# Designing a minibinder for L-2-amino-thiazoline-4-carboxylic acid hydrolase

Target sequence: MEITKEQMNLVQAQMQGIGLVTAYHNRFGDDALQVSKSYFSQAGKMLGQNHESSLNIVGSDANAVAAAINAFITQAAGTPGACKVEGDKVVCDNEGFCPVMEAVKMVNAPWDKIDLNYAWPMFEGIETAINPNAKMEVPESRHRGDKRCCHVFIVPK

Starting binder: LTLKEFLRGFFAAFVRMIVTMTENKGSDPEGKEKLLSKAKDFFKDFLKENGLDFDVDEIFSDAL

The predicted pose of the binder on its target:
């Protein structure tokens, strides 16, 4: 798959954070991952609050969460967010370009640890800004050998 | 490294990510400045919750 110049810029946007998490983990062990997870969860909450206010997202249901997540995907990946609302769930599939995946490869970072302690906490933070009780599951992930990534946000009424 | 040093590094990386993502979508200086202001406020609040006191403005000016 060919990476555009705009896509490469988005990959580079992820590389400093992923590189720092990897370097800190290599030197200081799992404590650095716990700090990363806590920090990027809170950073994600700020991002979600920003999307909520800038897009006038109303309410705390699955439609509201989907709007915030799709806005983040558009900003972070440069592609239209394609998350679908299915009842109380938001289902987000990706089998194509992922700036985090590409940055992990370029940094030679541990992909599973970056997802768990950097990327997934950001998503959880975003949904939590909209609904504090929302949860995220990842039934499919390319770092586990699946063909695609699938994130499911579970949004109680 | 102390918690303060970890958080300083993570904040600098987060600011650079925001700047790069915002500039990649084309010029929107008001939207960019508003988002960076929110990021600064978030970090000040996060530091306060963790009992930390260091110069957020310095980190903001050093981001590229």
């Amino acid at each position: 798959m060919e990476i555009t110049k705009e896509q490469m810029n988005l990959v580079q946007a992820q590389m400093q954070g992923i590189g720092l998490v990897t370097a800190y983990h290599n030197r200081f062990g799992d404590d650095a991952l716990q700090v990363s997870k806590s920090y990027f969860s809170q950073a994600g909450k700020m991002l979600g609050q920003n999307h909520e206010s800038s897009l006038n997202i109303v309410g705390s249901d699955a439609n509201a969460v989907a709007a915030a997540i799709n806005a983040f995907i558009t900003q972070a990946a440069g592609t239209p967010g394609a998350c679908k609302v299915e009842g109380d769930k938001v289902v987000c599939d990706n089998e194509g370009f992922c700036p985090v995946m590409e940055a992990v490869k370029m940094v030679n970072a541990p992909w599973d640890k970056i997802d768990l302690n950097y990327a997934w906490p950001m998503f959880e933070g975003i949904e939590t800004a909209i609904n504090p009780n929302a949860k995220m599951e990842v039934p499919e992930s390319r770092h586990r050998g699946d063909k695609r990534c699938c994130h499911v946000f579970i949004v109680p009424k | 490294l102390t918690l303060k040093e970890f958080l300083r590094g993570f904040f600098a990386a987060f600011v650079r990510m925001i700047v790069t993502m915002t500039e990649n979508k084309g010029s929107d200086p008001e939207g960019k400045e508003k988002l960076l202001s929110k990021a600064k406020d978030f970090f000040k609040d996060f530091l306060k919750e963790n009992g930390l006191d260091f110069d957020v403005d310095e980190i903001f000016s050093d981001a590229l």

All structures and binding effects here are inferred by computation, not observed.

## Phenylalanine 42 to tyrosine

What does an added hydroxyl do on the binder's second helix? The candidate underperforms in silico. Phe42 rests against the target's Tyr39, Gln42, Ala43 and Met46, but tyrosine yields no reliable pose. The longer side chain may not fit.

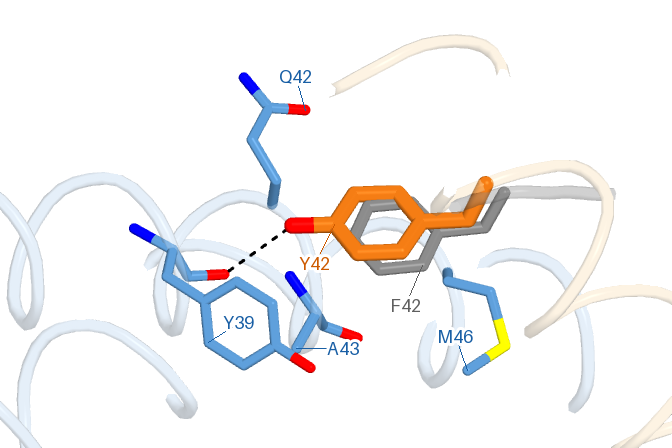
Phenylalanine 42 to tyrosine beside target Tyr39, Gln42, Ala43 and Met46, with the old side chain gray, the new orange and the target's residues blue. Each close-up shows one of several predicted models, with close polar atoms joined by dashes; the text goes by what most predictions agree on, which may be fewer bonds.

## Leucine 35 to asparagine

Can this second-helix position turn polar? Predicted affinity falls. Leu35 touches the target's Met46 and Asn50, whereas the asparagine version cannot be placed with confidence. An amide is probably a poor partner for methionine.

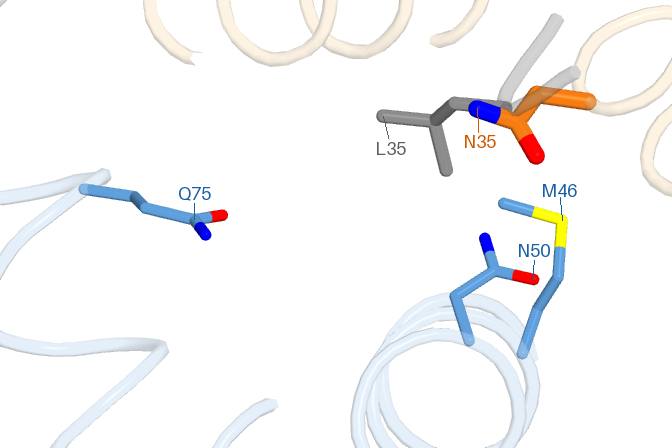
Leucine 35 to asparagine near target Met46, Asn50 and Gln75.

## Phenylalanine 11 to isoleucine, alanine 13 to valine, arginine 16 to glutamate

How do these first-helix substitutions fare together? They bring a predicted loss. In the parent sequence, Phe11 grazes target Tyr39, while Ala13 touches target Gln16 and Arg16 hydrogen-bonds to it. The candidate's pose is uncertain, and no one substitution can be blamed.

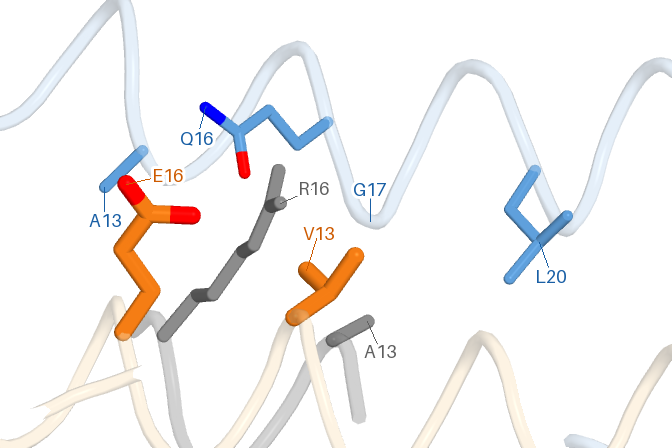
Alanine 13 to valine and arginine 16 to glutamate near target Ala13, Gln16, Gly17 and Leu20.

## Phenylalanine 46 to tyrosine

What about a hydroxyl at position 46 of the second helix? The modelled interface improves, and this becomes the parent sequence. The ring stays against target Tyr39 and Gln42 while gaining a hydrogen bond to target Ser38. That bond plausibly outweighs the one lost between binder Arg16 and target Gln16.

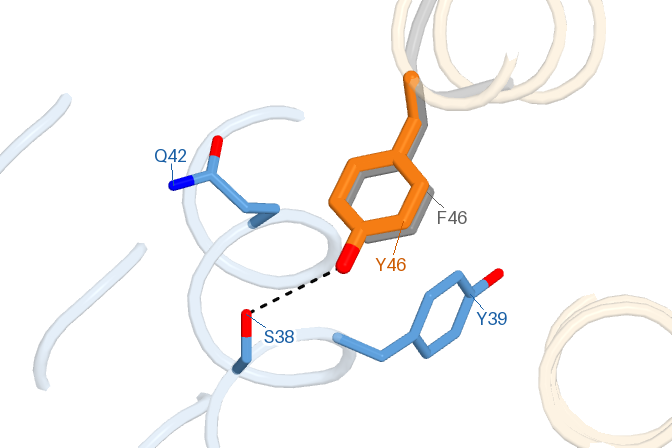
Phenylalanine 46 to tyrosine beside target Ser38, Tyr39 and Gln42.

## Leucine 1 to lysine, leucine 3 to phenylalanine

How does the binder's N-terminus take this pair? The modelled interaction gets weaker. Phe3 keeps leucine's contact with target Val35, but Lys1 finds no lasting partner where Leu1 lay against target Tyr24 and Phe28. Binder Tyr46 also loses its bond to target Ser38. Either loss could contribute.

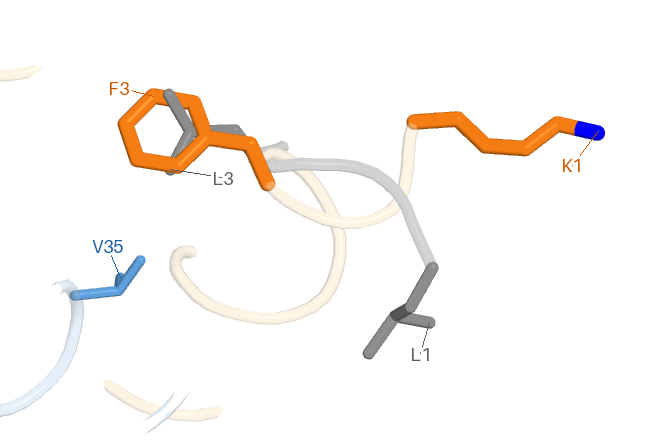
Leucine 1 to lysine and leucine 3 to phenylalanine near target Val35, with the old binder laid onto the new pose.

## Phenylalanine 42 to glutamine

What happens without a ring at position 42? Predicted affinity holds about level, and the parent sequence stays. Gln42 keeps only Met46 of phenylalanine's target partners. New contacts may compensate: binder Leu7 reaches target Val35, and binder Phe11 and Phe14 meet target Tyr39.

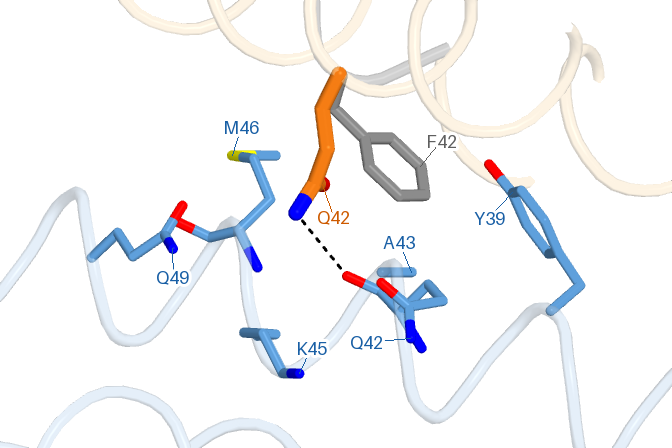
Phenylalanine 42 to glutamine near target Tyr39, Gln42, Ala43 and Met46.

## Methionine 17 to leucine, asparagine 24 to aspartate

What follows from this first-helix pair? A large predicted loss, with no dependable pose. Met17 had touched target Ala13, Gln14 and Met122, and Asn24 had hydrogen-bonded to target Asn9 and the backbone of Glu6. Aspartate cannot donate hydrogen bonds and might repel Glu6, though this candidate cannot separate the substitutions.

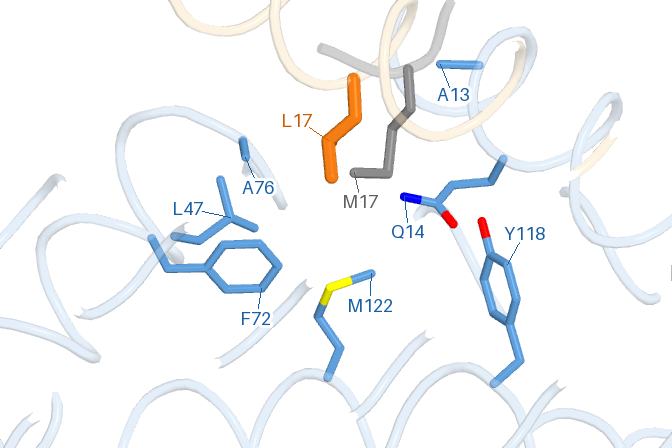
Methionine 17 to leucine near target Ala13, Gln14 and Met122.

## Phenylalanine 10 to tyrosine, alanine 13 to leucine, alanine 39 to leucine

Is there room for larger side chains on both helices? The modelled interface deteriorates sharply, leaving no trustworthy pose. Phe10 occupies a mostly hydrophobic target site that includes Leu20, Val21, Tyr39 and Phe40. Binder Ala13 touches target Gln16, and Ala39 skims target Met46. Crowding is plausible at any of these positions.

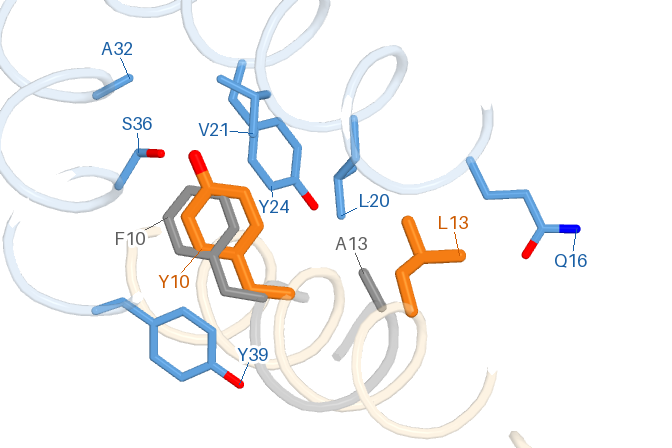
Phenylalanine 10 to tyrosine and alanine 13 to leucine near target Gln16, Leu20, Val21 and Tyr39.

## Phenylalanine 11 to leucine

How does leucine alone do at this first-helix position? It underperforms in silico. Leu11 settles against target Tyr39, which phenylalanine only brushed, yet binder Phe6, Leu7 and Phe10 lose target Phe28, Tyr39 and Tyr24, respectively. With gains also appearing farther along the helix, the contacts offer no clear explanation.

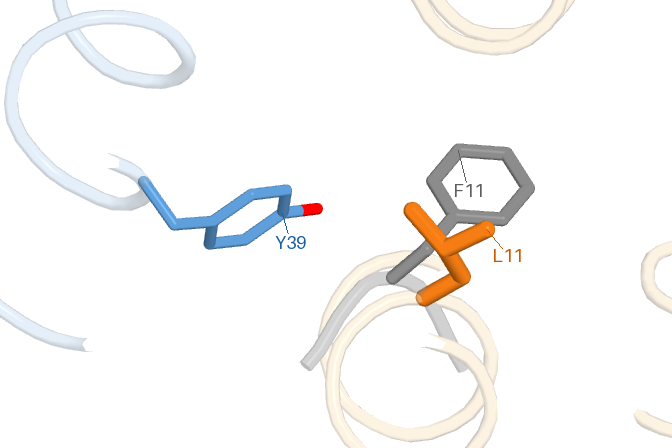
Phenylalanine 11 to leucine beside target Tyr39.

## Phenylalanine 10 to leucine, phenylalanine 42 to glutamine

What if each helix gives up a ring? Predicted affinity rises, and both substitutions enter the parent sequence. Leu10 covers less than phenylalanine but keeps target Leu20, Tyr39 and Phe40, while binder Phe6 now reaches target Leu20 and Val21. Binder Gln42 hydrogen-bonds to the target's own Gln42 and retains target Ala43 and Met46. Since glutamine alone made little difference, the gain probably comes from leucine or the pairing.

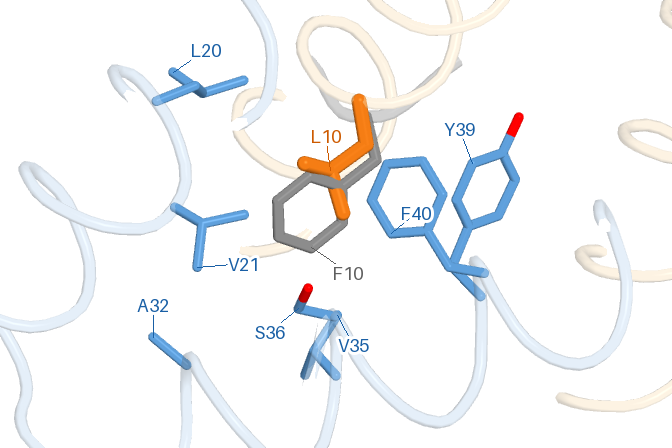
Phenylalanine 10 to leucine among target Leu20, Val21, Tyr39 and Phe40.

## Phenylalanine 43 to tryptophan, aspartate 45 to leucine

How does a more hydrophobic second helix perform? The modelled interaction gets much weaker. Trp43 extends beyond phenylalanine's partner, target Tyr39, to Ala43 and Met46, while Leu45 loses aspartate's faint contact with target Gln42. Binder Phe14 leaves target Tyr39 and Met46, and Leu35 leaves Met46 too. The bulky indole may displace them, though it is not tested alone.

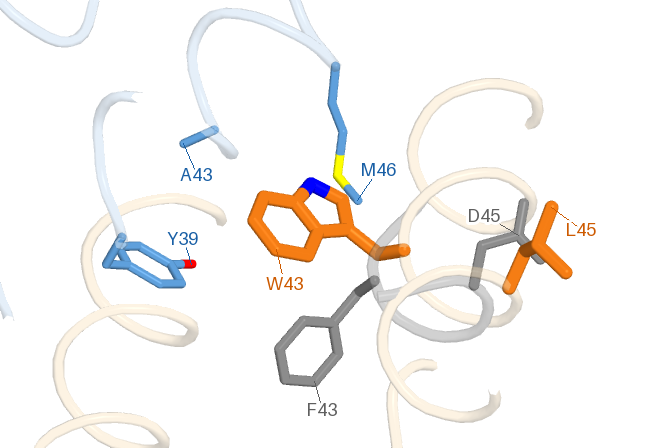
Phenylalanine 43 to tryptophan and aspartate 45 to leucine near target Tyr39, Ala43 and Met46, with the old binder laid onto the new pose.

## Leucine 10 to arginine

Can this first-helix position carry a charge? Predicted affinity falls steeply. Leu10 nestles against target Leu20, Tyr39 and Phe40, but arginine gives no credible pose. Burying a long, charged side chain among these residues is likely costly.

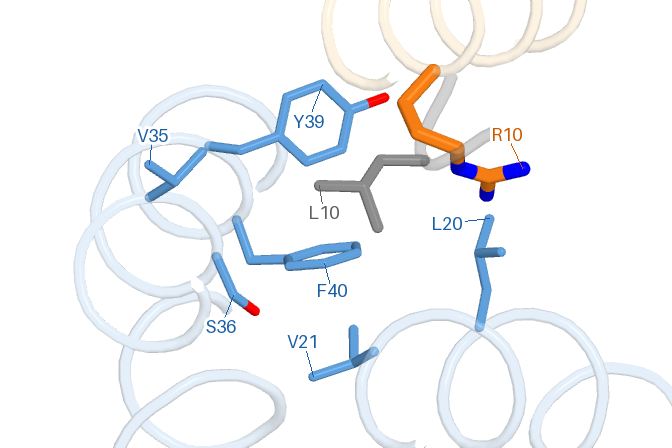
Leucine 10 to arginine among target Leu20, Val21, Tyr39 and Phe40.

## Glutamate 5 to arginine

Does reversing a charge early in the first helix matter? The candidate roughly matches the parent sequence in silico and is not kept. Both side chains only skim target Tyr24, so their charge probably counts for little.

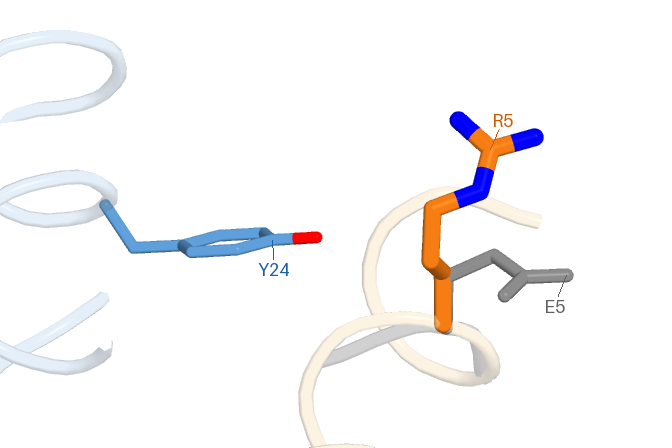
Glutamate 5 to arginine near target Tyr24.

## Methionine 17 to leucine

What does this substitution do by itself? It gives a predicted gain and joins the parent sequence. Leu17 keeps methionine's contact with target Met122 but not Gln14, and binder Asn24 regains its bond to the target's Glu6 backbone. The less flexible leucine may seat the helix better. This points to aspartate in the earlier pair's loss, although the parent sequence has since changed.

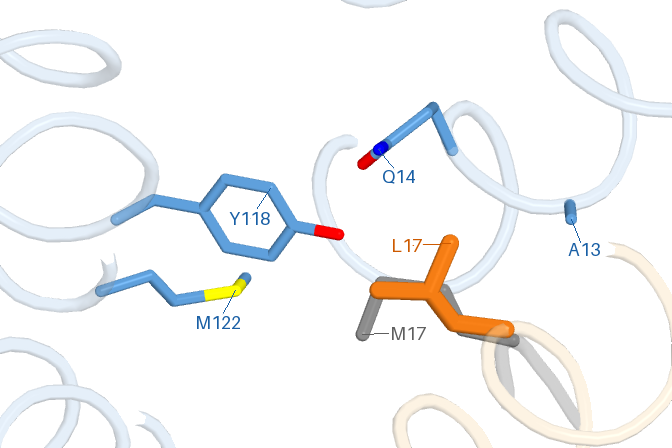
Methionine 17 to leucine near target Ala13, Gln14, Tyr118 and Met122.

## Tyrosine 46 to methionine

How does a flexible, nonpolar chain serve here? It underperforms by a wide margin in silico. Binder Met46 keeps target Tyr39 but loses Gln42 and the hydrogen bond to Ser38. Binder Arg16 and Asn24 also lose their bonds. Together with the phenylalanine comparison, this suggests that the hydroxyl, and perhaps the ring, anchors the second helix.

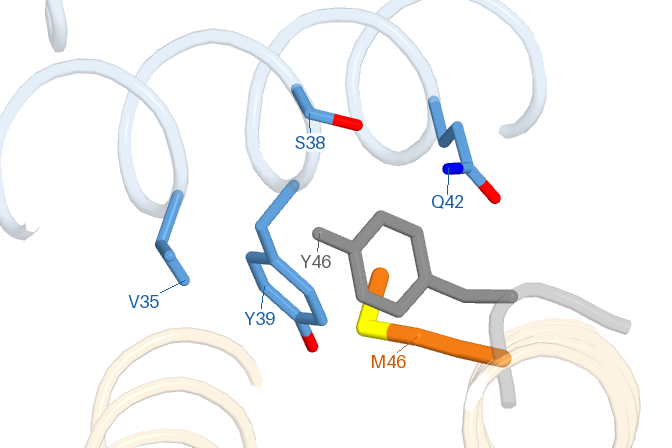
Tyrosine 46 to methionine beside target Val35, Ser38, Tyr39 and Gln42.

## Phenylalanine 6 to isoleucine, leucine 17 to lysine, asparagine 24 to tyrosine

What comes of substitutions spread along the first helix? The modelled interface deteriorates badly, and the pose becomes uncertain. Phe6 had spanned target Leu20, Val21, Tyr24, Ala32 and Val35, Leu17 had met target Met122, and Asn24 had bonded to the target's Glu6 backbone. The smaller side chain, the new charge or the missing amide could each be responsible.

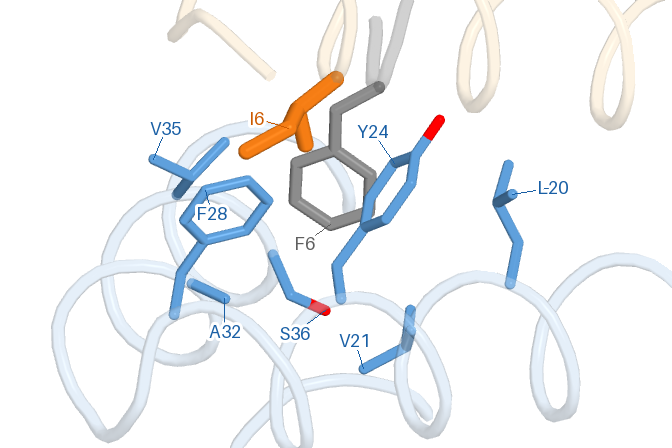
Phenylalanine 6 to isoleucine among target Leu20, Val21, Tyr24, Ala32 and Val35.

## Phenylalanine 6 to isoleucine, lysine 25 to isoleucine, leucine 35 to lysine

How does this combination across both helices compare? The predicted loss is large. Ile6 touches only target Tyr24 and Phe28, giving up most of phenylalanine's site. Ile25 leans on target Gln75, which lysine grazed, but Lys35 has no steady partner where leucine met target Met46, Leu47 and Asn50. Lost hydrophobic packing at positions 6 and 35 is a likely, shared cause.

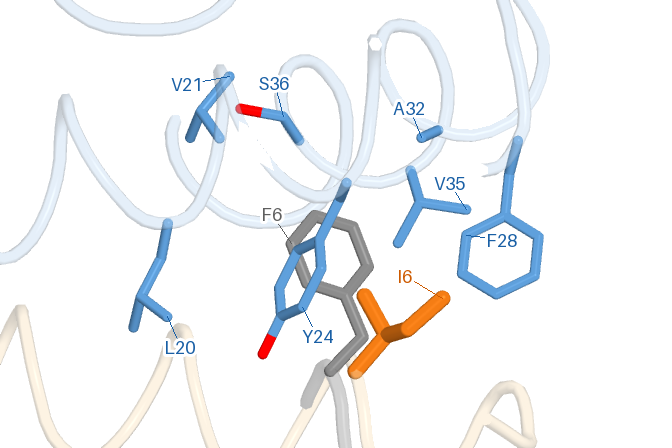
Phenylalanine 6 to isoleucine near target Leu20, Val21, Tyr24 and Phe28.

## Glycine 9 to glutamate, phenylalanine 11 to methionine, phenylalanine 43 to glutamine

What results from replacing a glycine and a ring on each helix? The candidate outperforms in silico and becomes the parent sequence. Where glycine barely reached target Leu20, Glu9 lies against it and hydrogen-bonds to target Tyr24. Met11 contacts target Tyr39 more fully, and Gln43 keeps phenylalanine's contact with that residue while adding a hydrogen bond. Pairing the hydroxyls of these tyrosines may help, but the credit belongs to the group.

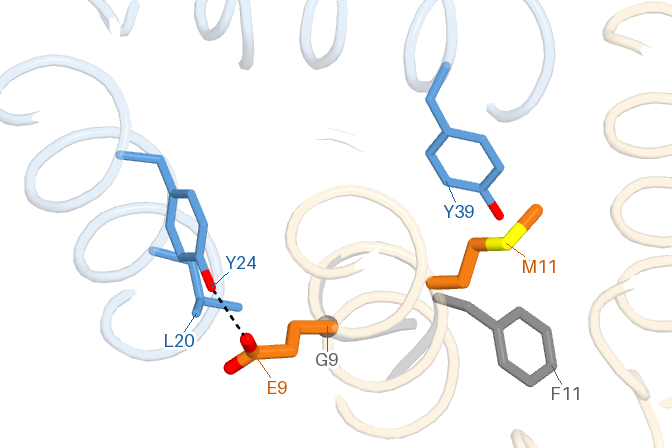
Glycine 9 to glutamate and phenylalanine 11 to methionine beside target Leu20, Tyr24 and Tyr39.

## Threonine 2 to serine, threonine 22 to tyrosine

What do substitutions in the opening loop and first helix achieve? Predicted affinity is essentially unchanged, so neither is kept. Ser2, like threonine, skims target Tyr24 and Phe28. Tyr22 turns a faint contact with target Gln75 into packing and a hydrogen bond, perhaps offset by binder Met21 leaving target Phe72.

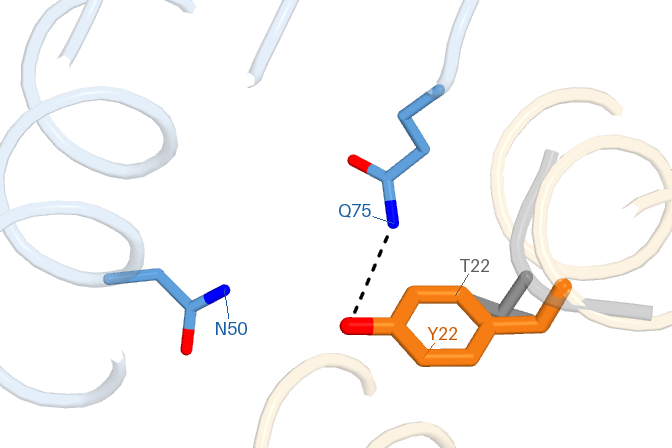
Threonine 22 to tyrosine near target Asn50 and Gln75.

## The resulting design and what the target favors

The best design carries Glu9, Leu10, Met11, Leu17, Gln42, Gln43 and Tyr46. It far outperforms the starting binder in silico, with a confidently modelled interface.

Final sequence: LTLKEFLRELMAAFVRLIVTMTENKGSDPEGKEKLLSKAKDQQKDYLKENGLDFDVDEIFSDAL

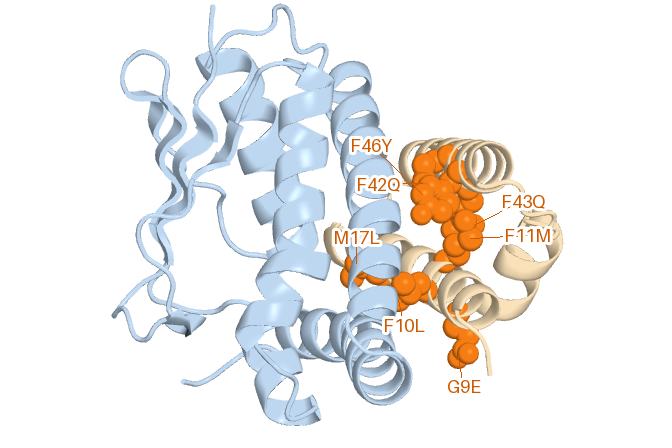
The whole final complex, with the target pale blue, the binder pale orange and side chains that differ from the start as orange spheres.

The predictions favor a hydrophobic center on the binder: Phe6 and Leu10 around target Leu20, Phe14 against target Phe40, Met46 and Leu47, and Leu35 on target Met46. Leucine is preferred to methionine at binder position 17, near target Gln14 and Met122.

Around that center, they favor side chains that both pack and hydrogen-bond. The clearest case is binder Tyr46 with target Ser38. Binder Glu9 with target Tyr24, and binder Gln42 and Gln43 with target Tyr39, bring gains only as parts of groups. Binder Arg16, Asn24 and Lys38 keep their bonds to target Gln16, the Glu6 backbone, and Asn50 and Ser53, respectively.

The models argue against arginine at binder position 10, leucine at 11, asparagine at 35, tyrosine at 42 and methionine at 46. Isoleucine at 6, replacements for Asn24 and tryptophan at 43 are also suspect, though tested only in combinations. Added contacts are no guarantee of a predicted gain, especially when existing ones are lost.